User: The target is ImmR, a helix-turn-helix transcriptional regulator from Bacillota, and the binder is an antibody Fv.

Target: MYKRIRDLREDRDLTQKNMGEILNCSQRIYSNYECGDVDIPTQILIKLAEFHNTSVDYLLDLTDDKRPYSRKRNSST

Starting binder: VH: QVQLVQSGAEVKKPGASVKVSCKAFGYTFTDFNIHWVRQAPGQGLEWVGWIRPSSGKTNYAQKFQGRVTMTRDTSISTAYMELSRLRSDDTAVYYCARRDEDDTALAIWGQGTMVTVSS VL: DIQMTQSPSSVSASVGDRVTIACRASESILFLLNWYQQRPGKAPQLLIYAASSLQSGVPSRFSGSGSGTDFTLTINSLQPEDFATYYCQQSYRHPYTFGGGTKLEIK

Folding the sequences together gives this model.
Amino acid sequence: MYKRIRDLREDRDLTQKNMGEILNCSQRIYSNYECGDVDIPTQILIKLAEFHNTSVDYLLDLTDDKRPYSRKRNSST
Amino acid sequence: QVQLVQSGAEVKKPGASVKVSCKAFGYTFTDFNIHWVRQAPGQGLEWVGWIRPSSGKTNYAQKFQGRVTMTRDTSISTAYMELSRLRSDDTAVYYCARRDEDDTALAIWGQGTMVTVSS
Amino acid sequence: DIQMTQSPSSVSASVGDRVTIACRASESILFLLNWYQQRPGKAPQLLIYAASSLQSGVPSRFSGSGSGTDFTLTINSLQPEDFATYYCQQSYRHPYTFGGGTKLEIK
């Protein structure tokens, strides 16, 4: 269970369906990520960190520092 | 039918407090946050914050932090918003509202409660 | 906070006209933009959610478009009941913020 990922979503009053729409996945798939039933793909972790303006380390409970790190500019399209 | 019903109009003096109630009907009260939005006469809409009835957790707009308190009584499916140290610019209609099941948009609104702050 | 700039602040139109209302966010809000109608003395009513999705019971003459920072509400073939104030609102992050409103008046 990824308590911080759930807390960040609930603190914005978002549904799991909203998160699926934001992440371009189904609500059921998102629910599985959030509860820890399925490993979260790296691309989804990156999108979550960007959306919540935080770090992947914070999402995964590896730090208590909510602040995001500086991010590299994406140079490919 | 899903419905939010608010308490009646209030007239208060500067420095007083007001507590507005919002009673929920037709759904499981603890399943949805209750948002509060106000509108001064002739003005636009301003979000005050929300309460999560299941936990009592709150989120307030910074402008109201320290003056607003949101509570609920789950036994009677009722949310409350209390605003303290009232000023004349707190004169507004105060609405409670709830999101739809599938989106963040505020689909269900109470009828509004007029709070008038005058000396 | 995310500022929502709505234009015009008022518009005069006749029954049957097409009206377009713009809403701009100070930063990207993706598609998390909602439109409300408010008649005098009444609570706001949801018209459009998620930028372009029509709320149940809302007539098809209402439509929304846009994403990112620029959004539009369009009302085709205005009816007498459409003369009201319209607000956009972002639900991307707290605090939720509203546009300043567009009052639609009979010409």

Where does the antibody sit?

Advisor: On a loop, Asp13 to Thr15, and nearby helices. The site combines acidic Glu10, Asp11 and Asp13 with hydrophobic Leu14, Ile22 and Phe51. Target residues have no prefix, H: and L: mark the antibody's heavy and light chains, and numbering is sequential along each chain. All structures and outcomes here are computed, not measured.

User: Would the antibody bind better or worse with isoleucine in place of L:Leu30?

Advisor: Neither, it is predicted to be similar. Both side chains rest against Ile22 from CDR-L1, so this hydrophobic contact seems to tolerate either shape. Leucine stays.

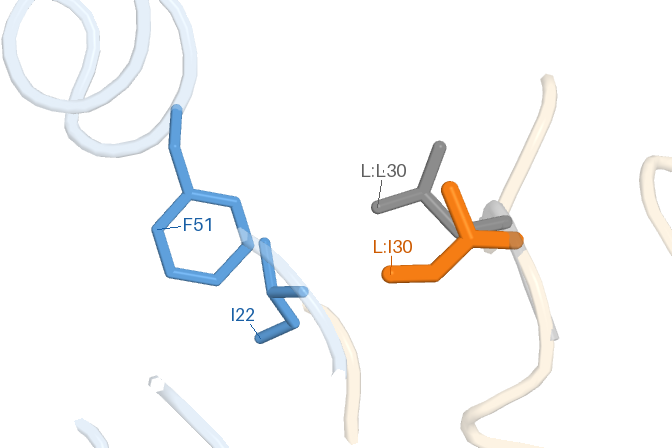
Isoleucine (orange) in place of L:Leu30 (gray), with target residues Ile22 and Phe51 (blue). The close-ups each come from a single predicted structure, whose polar contacts are dashed; the description keeps to bonds found in a majority of the models.

User: How does a mutant with valine in place of L:Phe31 and serine in place of L:Tyr92 compare?

Advisor: It is predicted to bind more weakly. L:Phe31 lies against Glu21 and Ile22, while L:Tyr92 meets Phe51 and hydrogen-bonds through its backbone to Arg12. The mutant cannot be placed reliably, but smaller side chains probably lose the packing these rings supply.

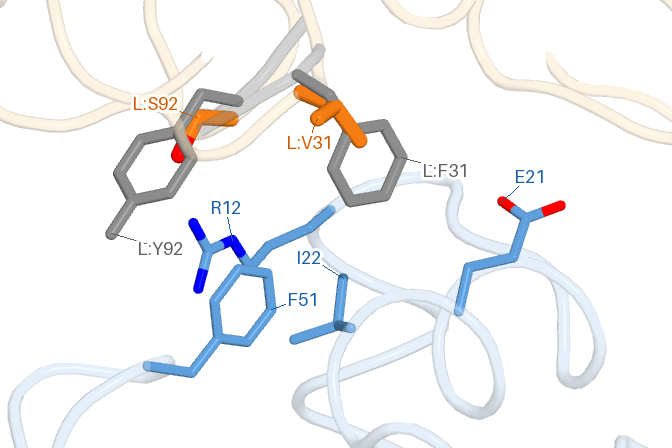
Valine in place of L:Phe31 and serine in place of L:Tyr92, with Arg12, Glu21, Ile22 and Phe51.

User: In what direction, if any, would tyrosine in place of H:Asn33 and serine in place of H:Asp102 move binding?

Advisor: Sharply downward, by prediction. H:Asn33 sits against Asp13, whereas H:Asp102 only grazes Thr15, Lys17 and Asn18. Tyrosine might crowd Asp13, but the new geometry is uncertain and either replacement could be responsible.

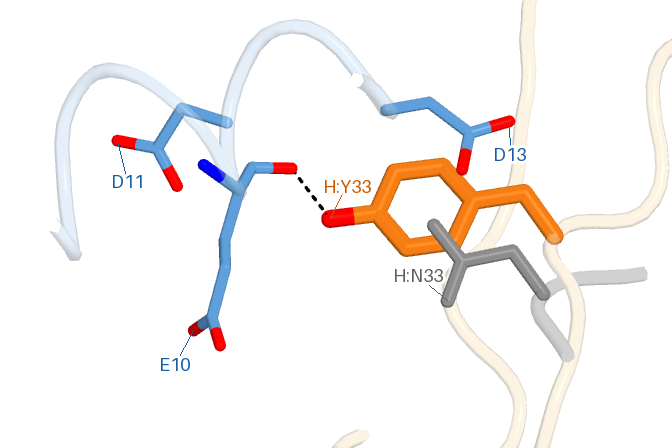
Tyrosine in place of H:Asn33, with Glu10, Asp11 and Asp13.

User: Assume glutamate in place of H:Arg99 and leucine in place of L:Arg93. Is binding predicted to drop?

Advisor: Yes, steeply. H:Arg99, in CDR-H3, forms a salt bridge with Asp13, while L:Arg93 only brushes Arg12. No dependable arrangement emerges, though glutamate would plausibly turn attraction to Asp13 into repulsion.

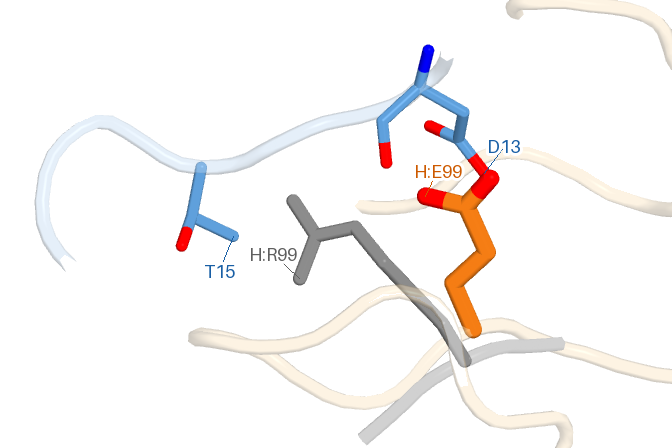
Glutamate in place of H:Arg99, overlaid on the earlier pose, with Asp13 and Thr15.

User: Would binding be better or worse with asparagine in place of H:Lys57 and tyrosine in place of H:Arg99?

Advisor: Far worse, the prediction says. The original residues form salt bridges with Asp11 and Asp13, respectively. How the mutant docks is unclear, but neutral side chains cannot keep either charge pair.

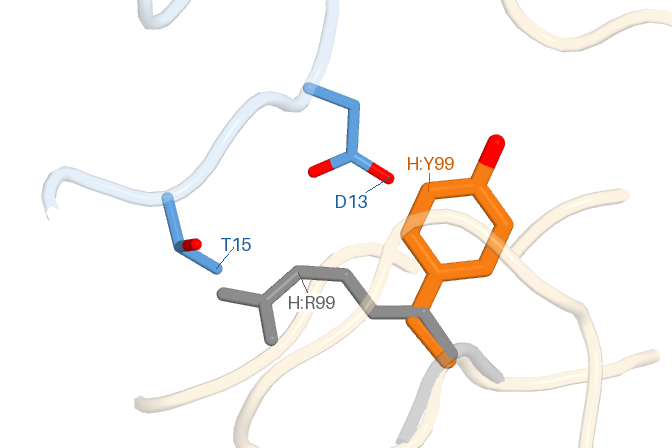
Tyrosine in place of H:Arg99, overlaid on the earlier pose, with Asp13 and Thr15.

User: Describe binding with lysine in place of H:Asn33 and asparagine in place of H:Arg99.

Advisor: It is predicted to be much weaker than for the start, still the best design so far. Both original residues touch Asp13. The new contacts are unresolved, but a positive charge at H:33 apparently cannot stand in for the arginine.

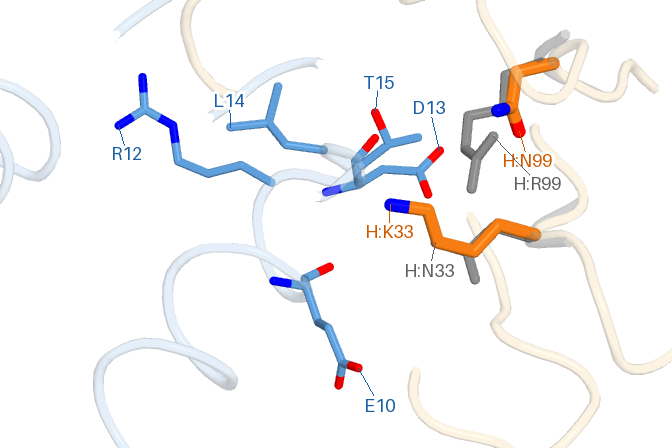
Lysine in place of H:Asn33 and asparagine in place of H:Arg99, overlaid on the earlier pose, with Glu10, Asp13 and Thr15.

User: Which way, if at all, would serine in place of H:Thr104 move binding?

Advisor: Upward, by prediction. Serine keeps this CDR-H3 position against Leu14 and adds a backbone hydrogen bond to Asn18, while L:Leu32 now reaches Leu14 too. Shedding threonine's methyl group may let the loops settle closer. This becomes the best design so far.

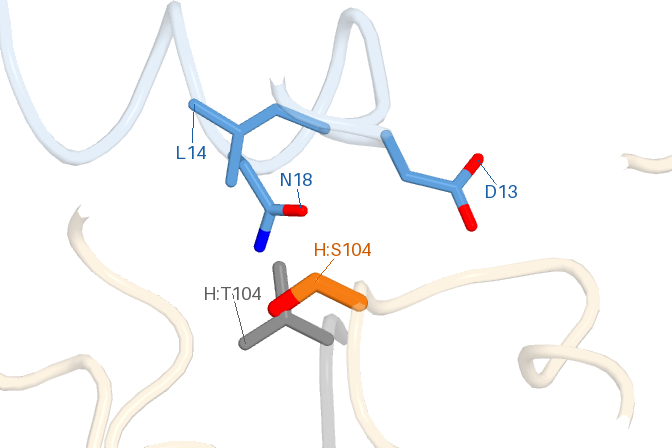
Serine in place of H:Thr104, with Asp13, Leu14 and Asn18.

User: Suppose that design has asparagine in place of both L:Arg93 and L:His94. Is binding predicted to drop?

Advisor: No, it is predicted to rise greatly, and both carry forward. In CDR-L3, L:Asn93 still only skims Arg12, and L:Asn94 keeps the hydrogen bond to Asp11's backbone without histidine's packing against Arg12. Elsewhere, Glu10 gains a salt bridge with H:Arg52 and a backbone hydrogen bond with H:Asn33, while H:Asp102 loses its bond to Thr15 and L:Leu30 leaves Phe51. Less bulk and positive charge beside Arg12 may help, though neither replacement can be credited alone.

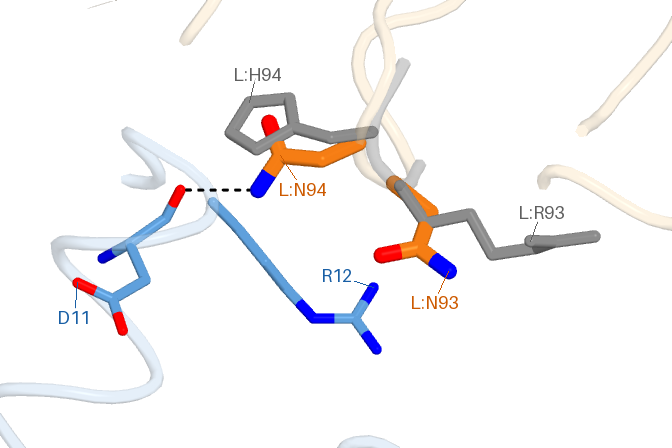
Asparagine in place of both L:Arg93 and L:His94, with Asp11 and Arg12.

User: Would it bind better or worse with threonine in place of H:Asp103 and glycine in place of L:Asn94?

Advisor: Much worse, as modelled. Threonine removes a negative charge near Glu21 but gives up aspartate's hydrogen bond to Asn18, and glycine loses the bond to Asp11's backbone. L:Tyr96 gains contact with Arg12, yet H:Asn33, H:Trp50 and H:Ser104 also lose hydrogen bonds, suggesting a wider loosening.

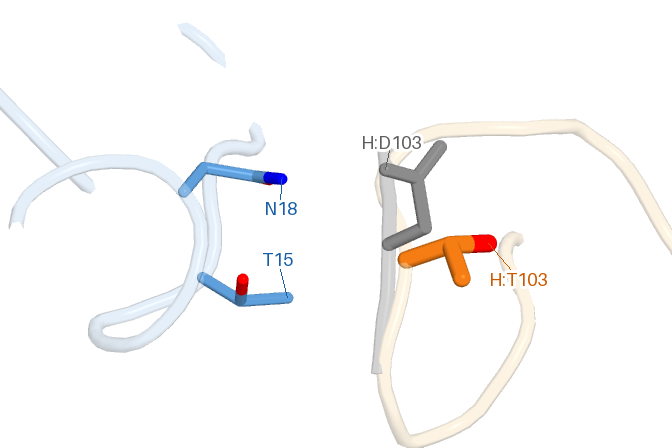
Threonine in place of H:Asp103, with Thr15 and Asn18.

User: How does a mutant with asparagine in place of H:Lys57 and phenylalanine in place of L:Ser91 compare with the best design so far?

Advisor: It is expected to bind far more weakly. The salt bridge from H:Lys57 to Asp11 disappears. Serine hardly reaches Arg12 and Leu14, whereas phenylalanine presses on Asp13, probably a poor neighbor for a nonpolar ring. Hydrogen bonds shift elsewhere, and a new salt bridge from H:Asp103 to Lys17 apparently cannot compensate.

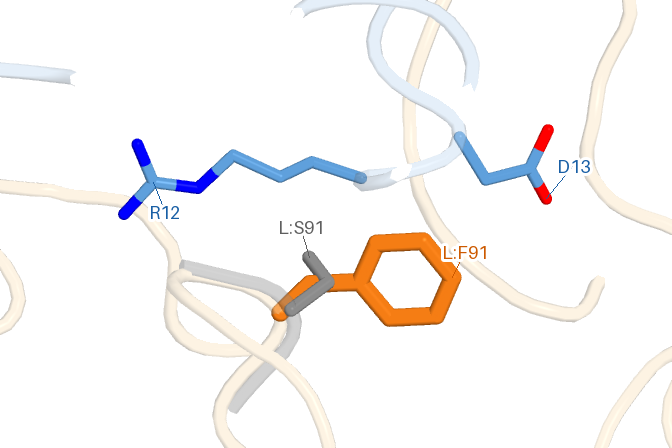
Phenylalanine in place of L:Ser91, with Arg12 and Asp13.

User: In what direction, if any, would isoleucine in place of L:Leu32 move binding?

Advisor: Downward, in the prediction. Isoleucine keeps the contact with Leu14 and adds Ile22, and H:Asp102 regains its backbone bond to Thr15. These contacts do not explain the decline.

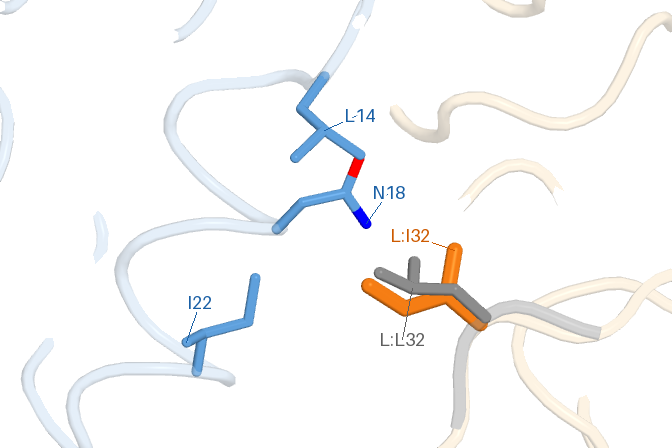
Isoleucine in place of L:Leu32, with Leu14, Asn18 and Ile22.

User: Assume glutamate in place of H:Asp103 and asparagine in place of L:Phe31. Is binding predicted to drop?

Advisor: Yes, it is predicted to fall. The longer acid trades a hydrogen bond to Asn18 for a salt bridge with Lys17, while asparagine loses the ring's contacts with Glu21 and Ile22. H:Ser104 also loses its bond to Asn18, and H:Arg99 nears the like-charged Arg9. Together these costs seem to outweigh the new bridge.

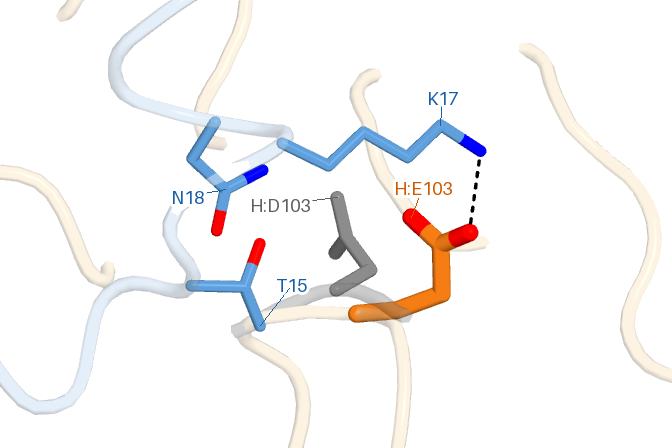
Glutamate in place of H:Asp103, with Thr15, Lys17 and Asn18.

User: Would binding be better or worse with lysine in place of both H:Arg52 and H:Arg99?

Advisor: Far worse, by prediction. H:Lys52 still pairs with Glu10 but loses arginine's other contacts there and its bridge to Asp11. H:Lys99 still pairs with Asp13 but leaves Thr15, and H:Ser104 slips off Leu14. Charge alone seems insufficient, perhaps because arginine's broad, flat tip reaches more partners.

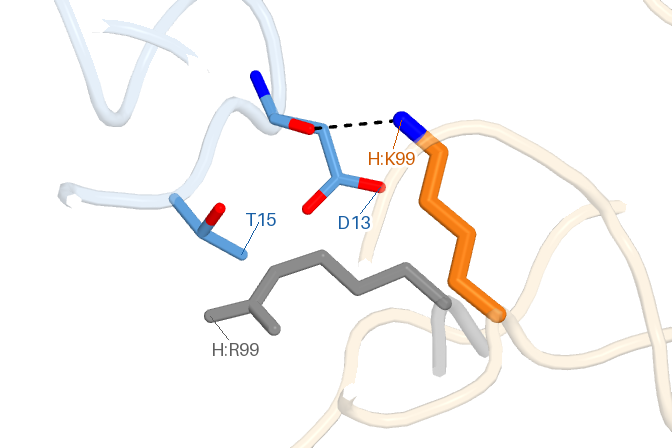
Lysine in place of H:Arg99, with Asp13 and Thr15.

User: Describe binding with only asparagine in place of H:Arg99.

Advisor: It is predicted to be far weaker. The short, neutral side chain scarcely reaches Asp13 and Thr15, and the salt bridge is gone. H:Asn33 and L:Tyr96 gain hydrogen bonds to Asp13, while others to Glu10 and Asp11 are lost. This lone replacement isolates the arginine's importance.

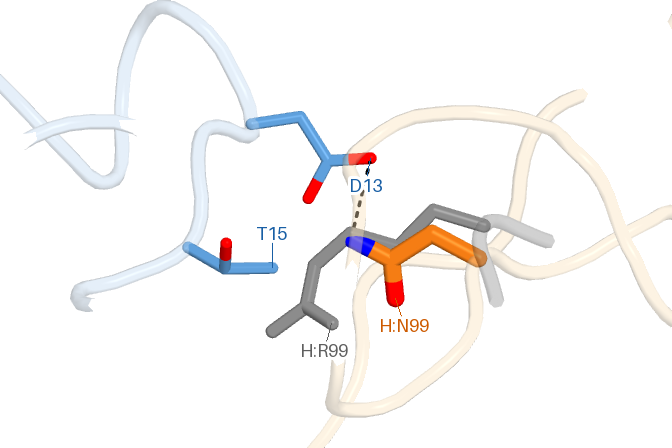
Asparagine in place of H:Arg99, with Asp13 and Thr15.

User: Which way, if at all, would leucine in place of both H:Asn33 and H:Asp100 move binding?

Advisor: Upward, as computed, so both are kept. H:Leu33, in CDR-H1, stays against Asp13 but loses the hydrogen bond to Glu10's backbone, and H:Arg52 loses its packing and salt bridge with Glu10. Neither residue at H:100 makes lasting contact with the target. The contacts leave this gain unexplained.

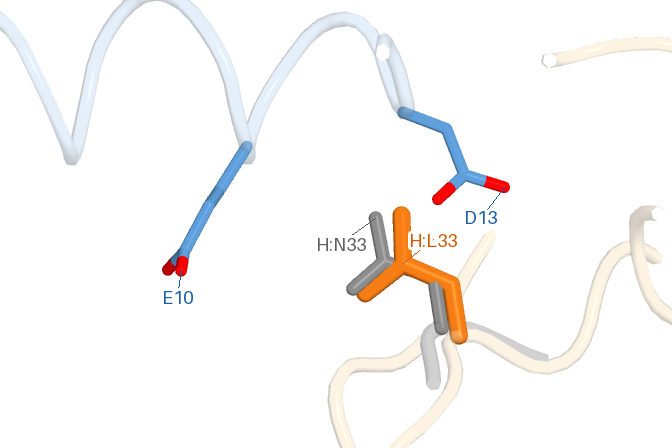
Leucine in place of H:Asn33, with Glu10 and Asp13.

User: Which design is best overall?

Advisor: The one carrying H:Leu33, H:Leu100, H:Ser104, L:Asn93 and L:Asn94. It is predicted to bind far better than the start, with a confidently modelled interface.

Final binder: VH: QVQLVQSGAEVKKPGASVKVSCKAFGYTFTDFLIHWVRQAPGQGLEWVGWIRPSSGKTNYAQKFQGRVTMTRDTSISTAYMELSRLRSDDTAVYYCARRLEDDSALAIWGQGTMVTVSS VL: DIQMTQSPSSVSASVGDRVTIACRASESILFLLNWYQQRPGKAPQLLIYAASSLQSGVPSRFSGSGSGTDFTLTINSLQPEDFATYYCQQSYNNPYTFGGGTKLEIK

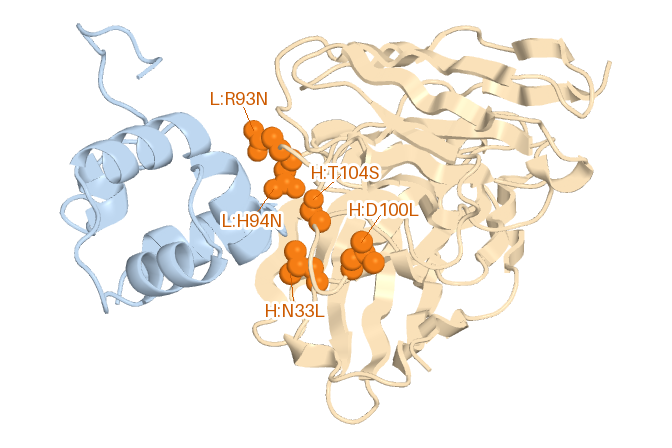
The whole final complex, with the target pale blue, the binder pale orange and side chains that differ from the start as orange spheres.

User: What does this target want from a binder?

Advisor: The predictions favor positive side chains facing its acidic patch: above all H:Arg99 on Asp13, with H:Arg52 and H:Lys57 on Asp11. Hydrogen bonds surround these, from H:His35 to Asp13, from H:Trp50 and L:Asn94 to Asp11's backbone, and from H:Asp103 to Asn18. Around Leu14, Ile22 and Phe51, they favor a small serine at H:104, leucine at L:32, leucine or isoleucine at L:30, and probably aromatic rings at L:31 and L:92. The asparagines at L:93 and L:94 and the leucines at H:33 and H:100 are supported only as pairs.

They disfavor a short, neutral residue at H:99 and isoleucine at L:32. Paired replacements also caution against lysines for the interface arginines, losing the charge at H:57, and bulky rings at H:33 or L:91 beside Asp13.